Side-chain substitutions in a minibinder against a YdhG-like domain-containing protein

The target is a YdhG-like domain-containing protein, modelled with the sequence: MPTSRNNANKNAGSEPKLLSGGNPQIPKGEGDGPVQAYIAAMPEWKRSLGERLDSLIVRTVPDVHKAVKWNQPFYGHDGEGWFLSFRCYTKYVQVQFFRGTSLDPVPPKASKHAEVRYVDICEDDDLDEGRLRSWIEQASNLPGEKM

The starting minibinder has the sequence: QNSTGSRTGYWAMGIRDDGTYVLLQWDDDKQKYEIKARTKSGEKIEKLFQAAPELTDEEIKNYLQ

The predicted pose of the binder on its target:
Amino acid sequence: MPTSRNNANKNAGSEPKLLSGGNPQIPKGEGDGPVQAYIAAMPEWKRSLGERLDSLIVRTVPDVHKAVKWNQPFYGHDGEGWFLSFRCYTKYVQVQFFRGTSLDPVPPKASKHAEVRYVDICEDDDLDEGRLRSWIEQASNLPGEKM
Amino acid sequence: QNSTGSRTGYWAMGIRDDGTYVLLQWDDDKQKYEIKARTKSGEKIEKLFQAAPELTDEEIKNYLQ
């Protein structure tokens, strides 16, 4: 039986229940397992994109280290921090390059945070895998973001 | 080191048992989410959630009035 919501006073001050916003809710964890769980949970068209992104990253950086943190896959190097993460939004998947301003060409979406750039991938976008692979290779050779 | 925009996963949406939507930001020092804004409107919280990584704390507080 579903839990009743009529007990509002009883729950005053309790921690809020997280809303996914279409983003998979996967417990944090190190390694490939949690990342594959995230990708498998990606909705609709985004799942195949997640598979493509993961595959492209692994092919470009064979020794890459993976984790899920804050309901996002993270990719980096052991002891050297993270160079890429991605997550689902309602209409797109957002790829974050932590040192994006140092990539050539600079990824298109700016952040007010000094080194960060984003790539927002929509369902009907023509995915430029050559460009993505180049960005991944470059990013993997820069100092990572410590978490 | 706590650049909110560079770590978009620090931001989340939530709902309290009384139906109030909340914007949440992860606080590394306390190892928990901090409520940054609240509203009864799911539409407003979703718009704020997408904008929040690019806003200051003052802008977030003023976003919902």

All structures and binding effects described here, however plausible, are computed predictions and have not been measured.

1. The substitution Y21->Q, in the binder's second strand, lowers predicted affinity relative to the starting design, which remains the reference, meaning the best design so far. Glutamine replaces an aromatic ring with a flexible polar amide. Neither design can be placed reliably on the target, so contacts cannot explain the difference.

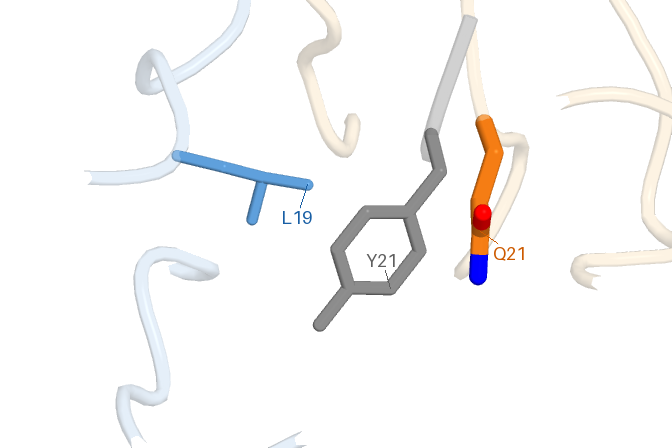
Y21->Q beside target L19, with the old side chain in gray, the new one in orange and target residues in blue. In every panel, a dashed line is a polar contact in that particular model; some don't hold up in repeat predictions, and the text doesn't count them.

2. With S6->Q, in the binder's first helix, predicted binding is essentially unchanged, and serine is retained. Glutamine offers a longer reach for hydrogen bonding, but the binding mode is uncertain with either residue.

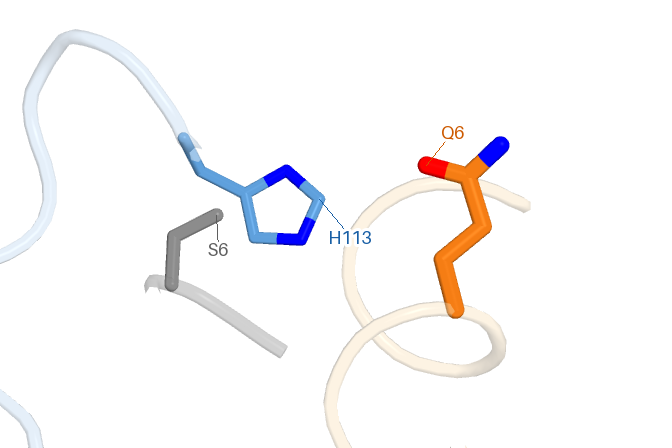
S6->Q near target H113, with the old binder laid onto the new pose.

3. Predicted affinity increases with Y10->D, in the loop after the binder's first helix. The binder now adopts a well-defined position, in which D10 forms a salt bridge with target R87, hydrogen bonds to target N23 and N71, and lies against N71. A short carboxylate probably suits this cluster of positive charge and amide donors better than a bulky, neutral ring does. This variant becomes the reference.

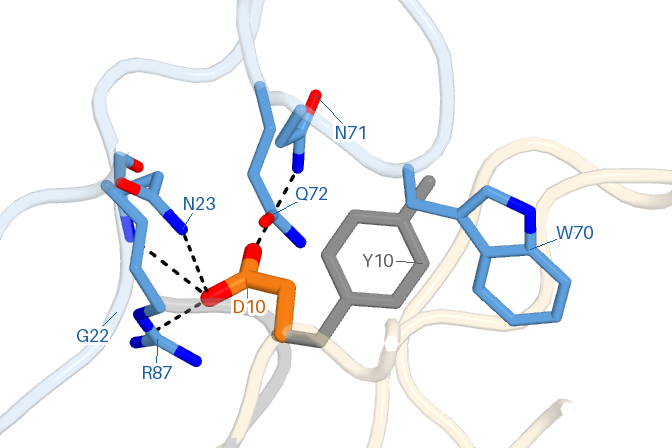
Y10->D among target N23, N71 and R87, with the old binder laid onto the new pose.

4. L55->E, in the loop after the binder's second helix, gives a much poorer predicted binder and is discarded. L55 only grazes target K112. A glutamate might seem a natural partner for that lysine, yet the variant has no dependable placement. So slight a contact does not explain the loss, and the leucine may matter mainly to the binder's own structure.

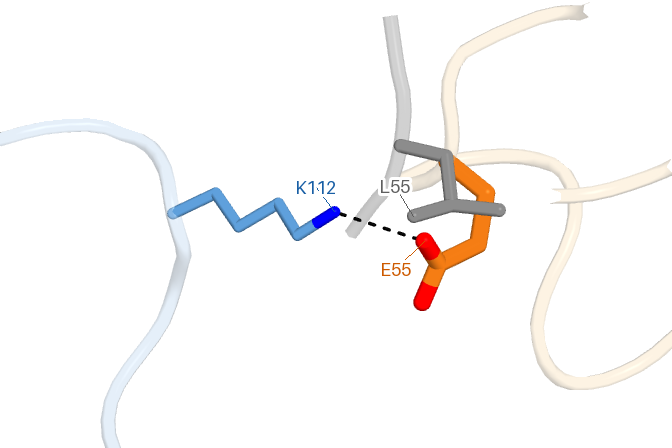
L55->E next to target K112.

5. The binder loop substitution D28->L is computed to be strongly unfavorable, so aspartate stays. In the reference, D28 rests against target K69 and W70, its backbone hydrogen bonds to target K28, and its side chain hydrogen bonds to the backbone of W70. Leucine cannot make that side-chain bond, which may be one reason the arrangement of the complex becomes uncertain.

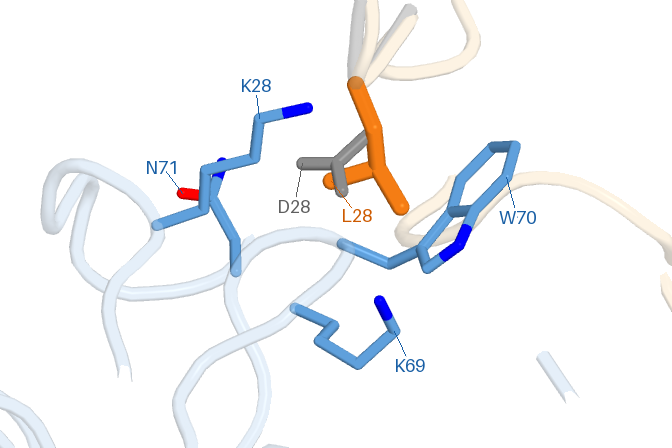
D28->L with target K28, K69 and W70, overlaid on the reference pose.

6. Predicted binding is far weaker after R16->G, in the binder's first strand, and the reference stands. R16 lies against target P16, whereas the glycine variant has no clear binding mode. Glycine removes the packing surface and frees the backbone, so it plausibly loosens the strand as well.

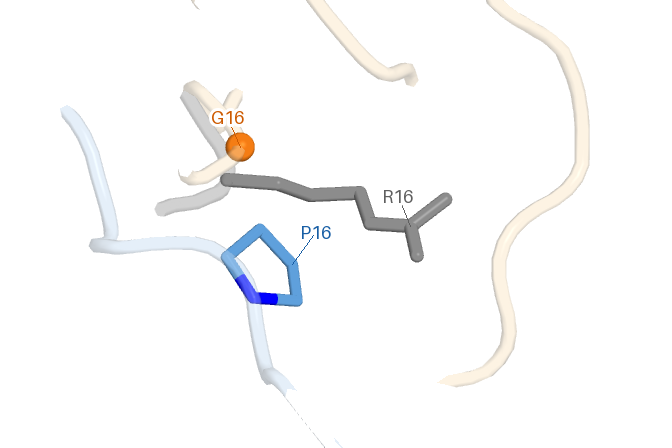
R16->G beside target P16.

7. I15->F, in the same strand, sharply decreases predicted affinity and is not kept. Binder I15 makes a main-chain hydrogen bond with the backbone of target K17 and packs against target L19. Phenylalanine is also hydrophobic, but the variant cannot be positioned with confidence. The branched, strand-favoring isoleucine probably fits where a larger ring would disturb the backbone pairing.

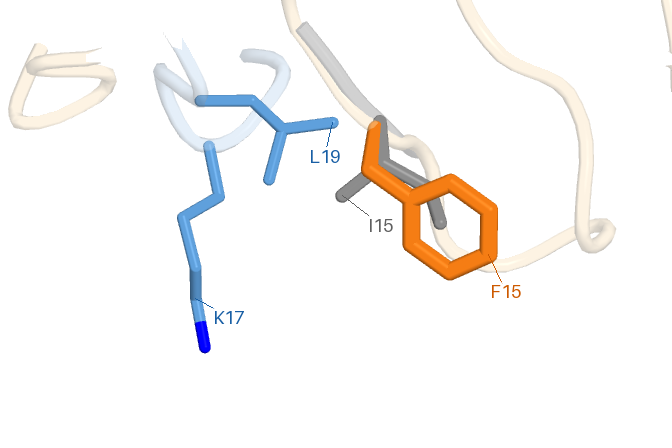
I15->F with target K17 and L19, overlaid on the reference pose.

8. The variant carrying F49->Y, in the binder's second helix, is expected to be a much weaker binder and is set aside. F49 sits against target S20, and the addition of a hydroxyl is enough to leave the binding geometry unresolved. The site may lack room for this group, or may bury it without a suitable hydrogen-bonding partner.

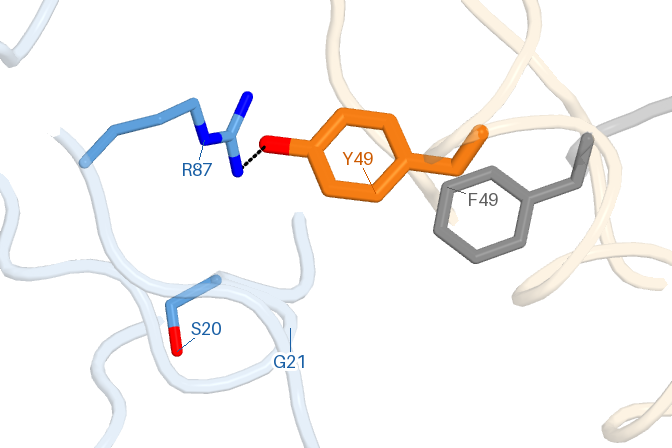
F49->Y near target S20, G21 and R87.

9. A12->S, in the binder's first strand, weakens predicted binding, and alanine is retained. A12 makes only marginal contact with target L18 and S20, and the serine variant has no reliable orientation. These contacts explain little, although a polar hydroxyl could be costly where the two chains come close.

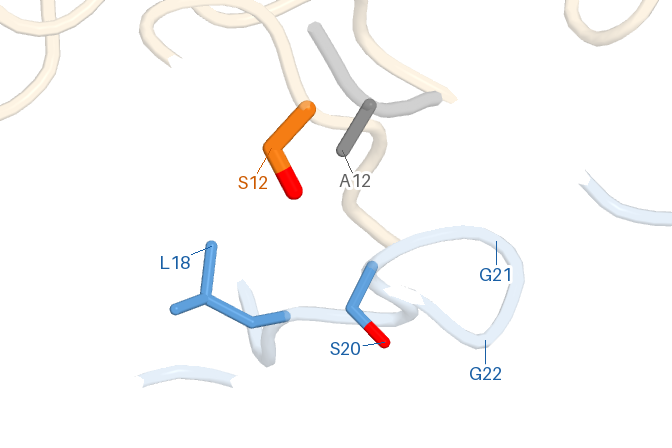
A12->S near target L18, S20, G21 and G22.

10. D28->V, in the loop after the binder's second strand, is computed to be unfavorable and leaves the reference in place. Like leucine, valine cannot hydrogen bond through its side chain to the backbone of target W70, and the complex is again poorly defined. The penalty is smaller than for leucine, but both results suggest that nonpolar packing near target K69 and W70 cannot replace the aspartate's polar interaction.

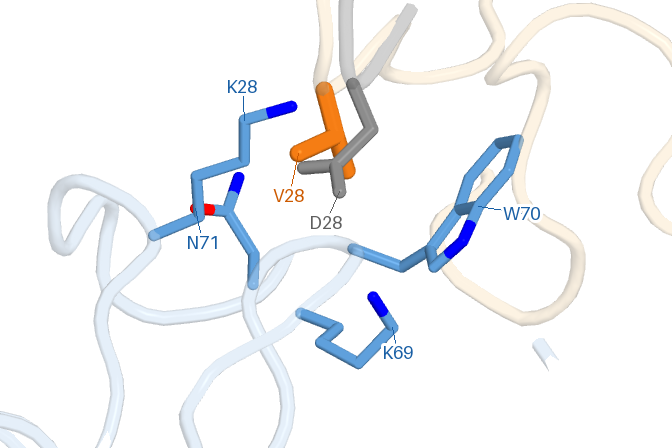
D28->V with target K28, K69 and W70, overlaid on the reference pose.

11. Predicted affinity decreases with E54->L, in the binder's second helix, so glutamate is kept. E54 packs against target S111 and hydrogen bonds to target S111, Y118 and the backbone of K112. With leucine, the binder's placement becomes doubtful. The hydroxyls and backbone of this target patch appear to call for a hydrogen-bond acceptor, which a hydrocarbon side chain cannot supply.

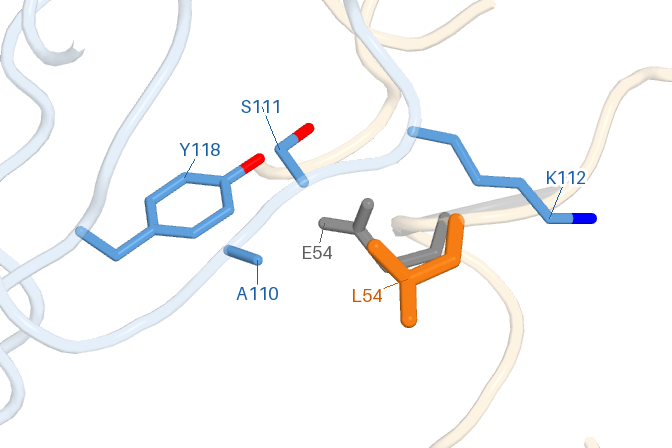
E54->L with target S111, K112 and Y118, overlaid on the reference pose.

12. The binder loop substitution D10->A yields a poorer predicted binder and is not adopted. Alanine lacks the carboxylate that engages target R87, N23 and N71, and no clear binding mode remains. Since both tyrosine and alanine rank below aspartate, the gain in trial 3 probably owes more to these polar interactions than to the removal of bulk.

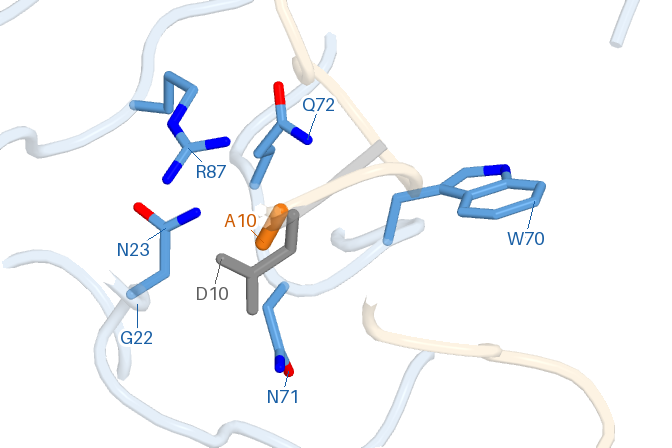
D10->A with target N23, N71 and R87, overlaid on the reference pose.

13. With T8->L, in the binder's first helix, predicted binding is stronger. T8 contacts target W70, F98 and M147, and its backbone hydrogen bonds to target Q72. Leucine gives up W70 but keeps the rest, while the backbone of binder P53 gains a hydrogen bond to target H113. A wholly aliphatic side chain likely complements the nonpolar F98 and M147 better than threonine does. The reference now carries T8->L/Y10->D.

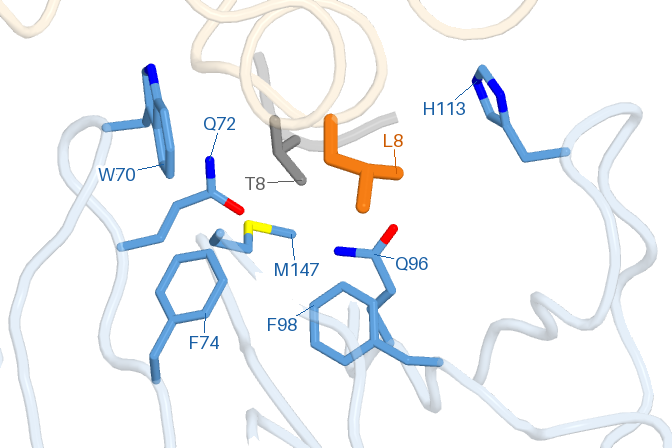
T8->L among target W70, Q72, F98, H113 and M147.

14. W26->V, in the binder's second strand, causes a large decrease in predicted affinity and is dropped. The indole of W26 spreads across target Q25, W70 and N71, whereas the valine variant cannot be placed reliably. Although valine is well suited to strands, it is presumably too small to cover this surface.

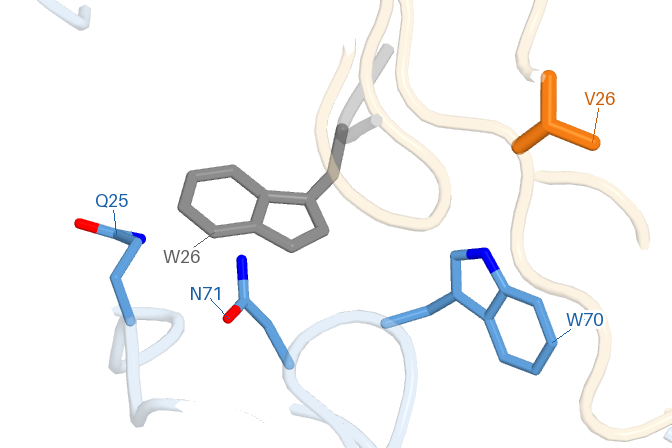
W26->V with target Q25, W70 and N71, overlaid on the reference pose.

15. The binder loop variant D29->L is expected to be a far weaker binder, and the reference is unchanged. D29 only brushes target K28, and leucine makes no persistent target contact. The binder shifts, however, so that its R7 loses contact with target H113 and its L8 with target F98 and M147. The local contact does not account for this, but aspartate may support a loop shape that helps orient the whole binder.

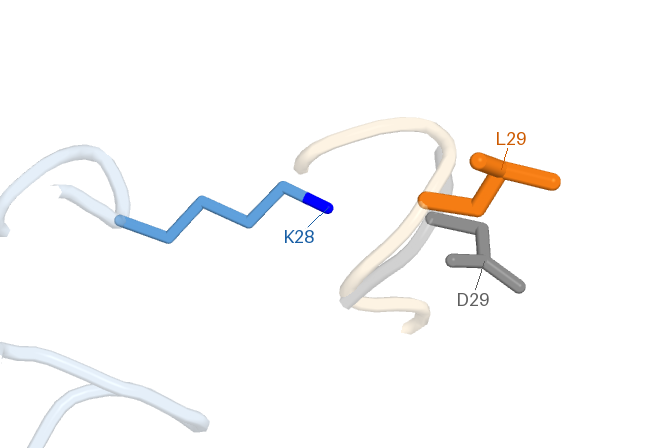
D29->L near target K28.

16. T4->L, in the binder's first helix, brings a large increase in predicted affinity. Where threonine touches only target M147, leucine also reaches target H113, V116 and E145. Neighboring contacts rearrange: binder S6 meets target W70, and binder L8 gains packing against target V116 and a hydrogen bond from its backbone to target Q96. In exchange, L8 loses target Q72 and M147, and binder R7 loses its salt bridge with target E145. Fuller nonpolar packing apparently outweighs these losses, and T4->L/T8->L/Y10->D becomes the reference.

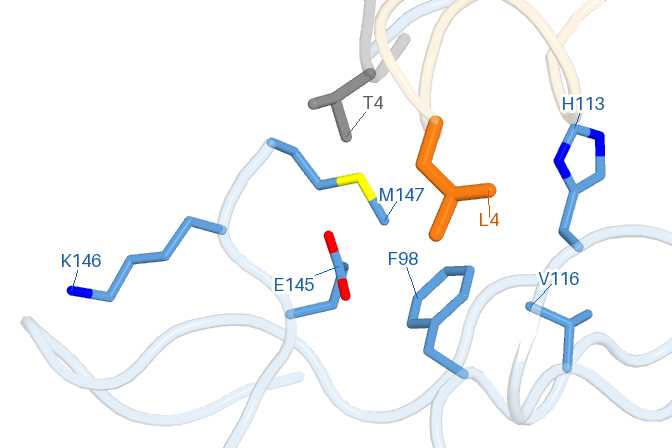
T4->L among target F98, H113, V116, E145 and M147.

17. In the same helix, L8->F is computed to be highly unfavorable, so leucine stays. Both side chains pack against target Q96, F98, H113, V116 and Y118, but the hydrogen bond from the binder backbone to Q96 disappears with phenylalanine. Binder G9 also loses its backbone bond to target R87, and binder D28 its packing against target K69, although binder E54 gains a backbone bond to target K112. The rigid ring seems to occupy the pocket at the cost of displacing the adjoining main chain.

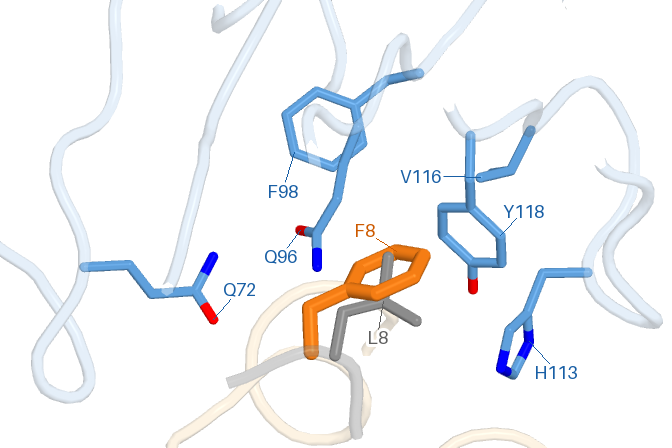
L8->F among target Q96, F98, H113, V116 and Y118.

18. Predicted binding is much weaker with L8->Y, which is not carried forward. Tyrosine keeps contact with target F98 but otherwise lies against target W70, E145 and M147. It hydrogen bonds to E145, and its backbone bonds to target Q72 in place of Q96. Binder L4 meanwhile loses target V116, E145 and M147, suggesting that tyrosine competes for its surface. Both aromatic residues thus appear too bulky to preserve the surrounding interactions.

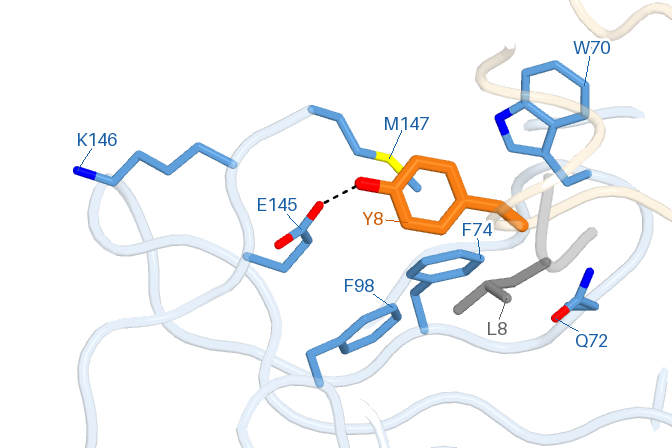
L8->Y among target W70, Q72, F98, E145 and M147.

19. D17->T, in the loop after the binder's first strand, leaves predicted affinity about the same, and the reference is retained. Neither residue makes lasting contact with the target, consistent with a position whose charge matters little to the interface.

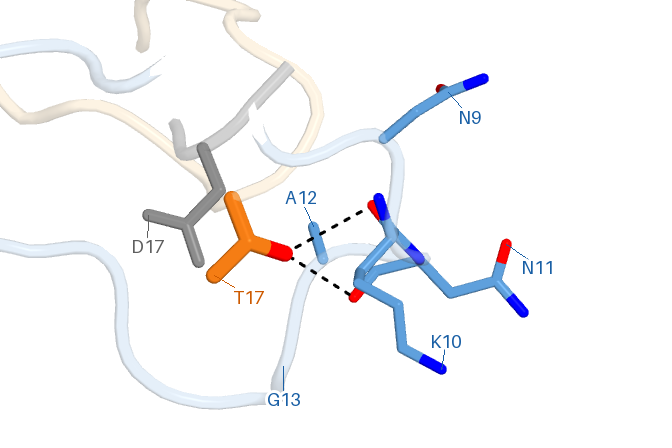
D17->T with target residues N9 to G13.

The best design overall carries T4->L/T8->L/Y10->D. It has a confidently modelled interface and is a far better predicted binder than the starting design. Its sequence is: QNSLGSRLGDWAMGIRDDGTYVLLQWDDDKQKYEIKARTKSGEKIEKLFQAAPELTDEEIKNYLQ

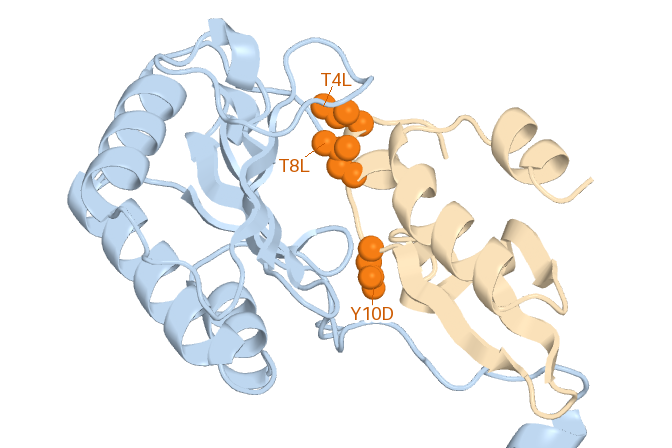
The final complex, with the target in pale blue, the binder in pale orange and the side chains of T4->L/T8->L/Y10->D as orange spheres.

The predictions favor a binder that combines aliphatic packing with well-placed acidic groups. In the first helix, leucine is preferred to threonine at binder positions 4 and 8, which together cover the target surface around F98, H113, V116 and M147. Position 10 favors aspartate, facing target R87, N23 and N71. Binder D28 supplies a carboxylate to the backbone of target W70, and binder E54 does the same for target S111, Y118 and the backbone of K112.

Along the target segment from P16 to S20, the modelled binder pairs its backbone through M13 and I15 and packs through I15, R16, Y21 and F49. Binder W26 adds a broad aromatic face against target Q25, W70 and N71. The predictions also favor keeping binder A12, D29 and L55, which shows that a residue with little target contact is not necessarily free to change.

For predicted affinity, the changes to avoid are nonpolar replacements at binder positions 10, 28, 29 and 54, aromatic rings at 8 and 15, and truncation at 16 or 26. Added hydroxyls at 12 and 49, glutamine at 21 and glutamate at 55 are also disfavored. Extra hydrophobic surface appears to help where it fits the target's nonpolar patch and leaves the acidic anchors in place.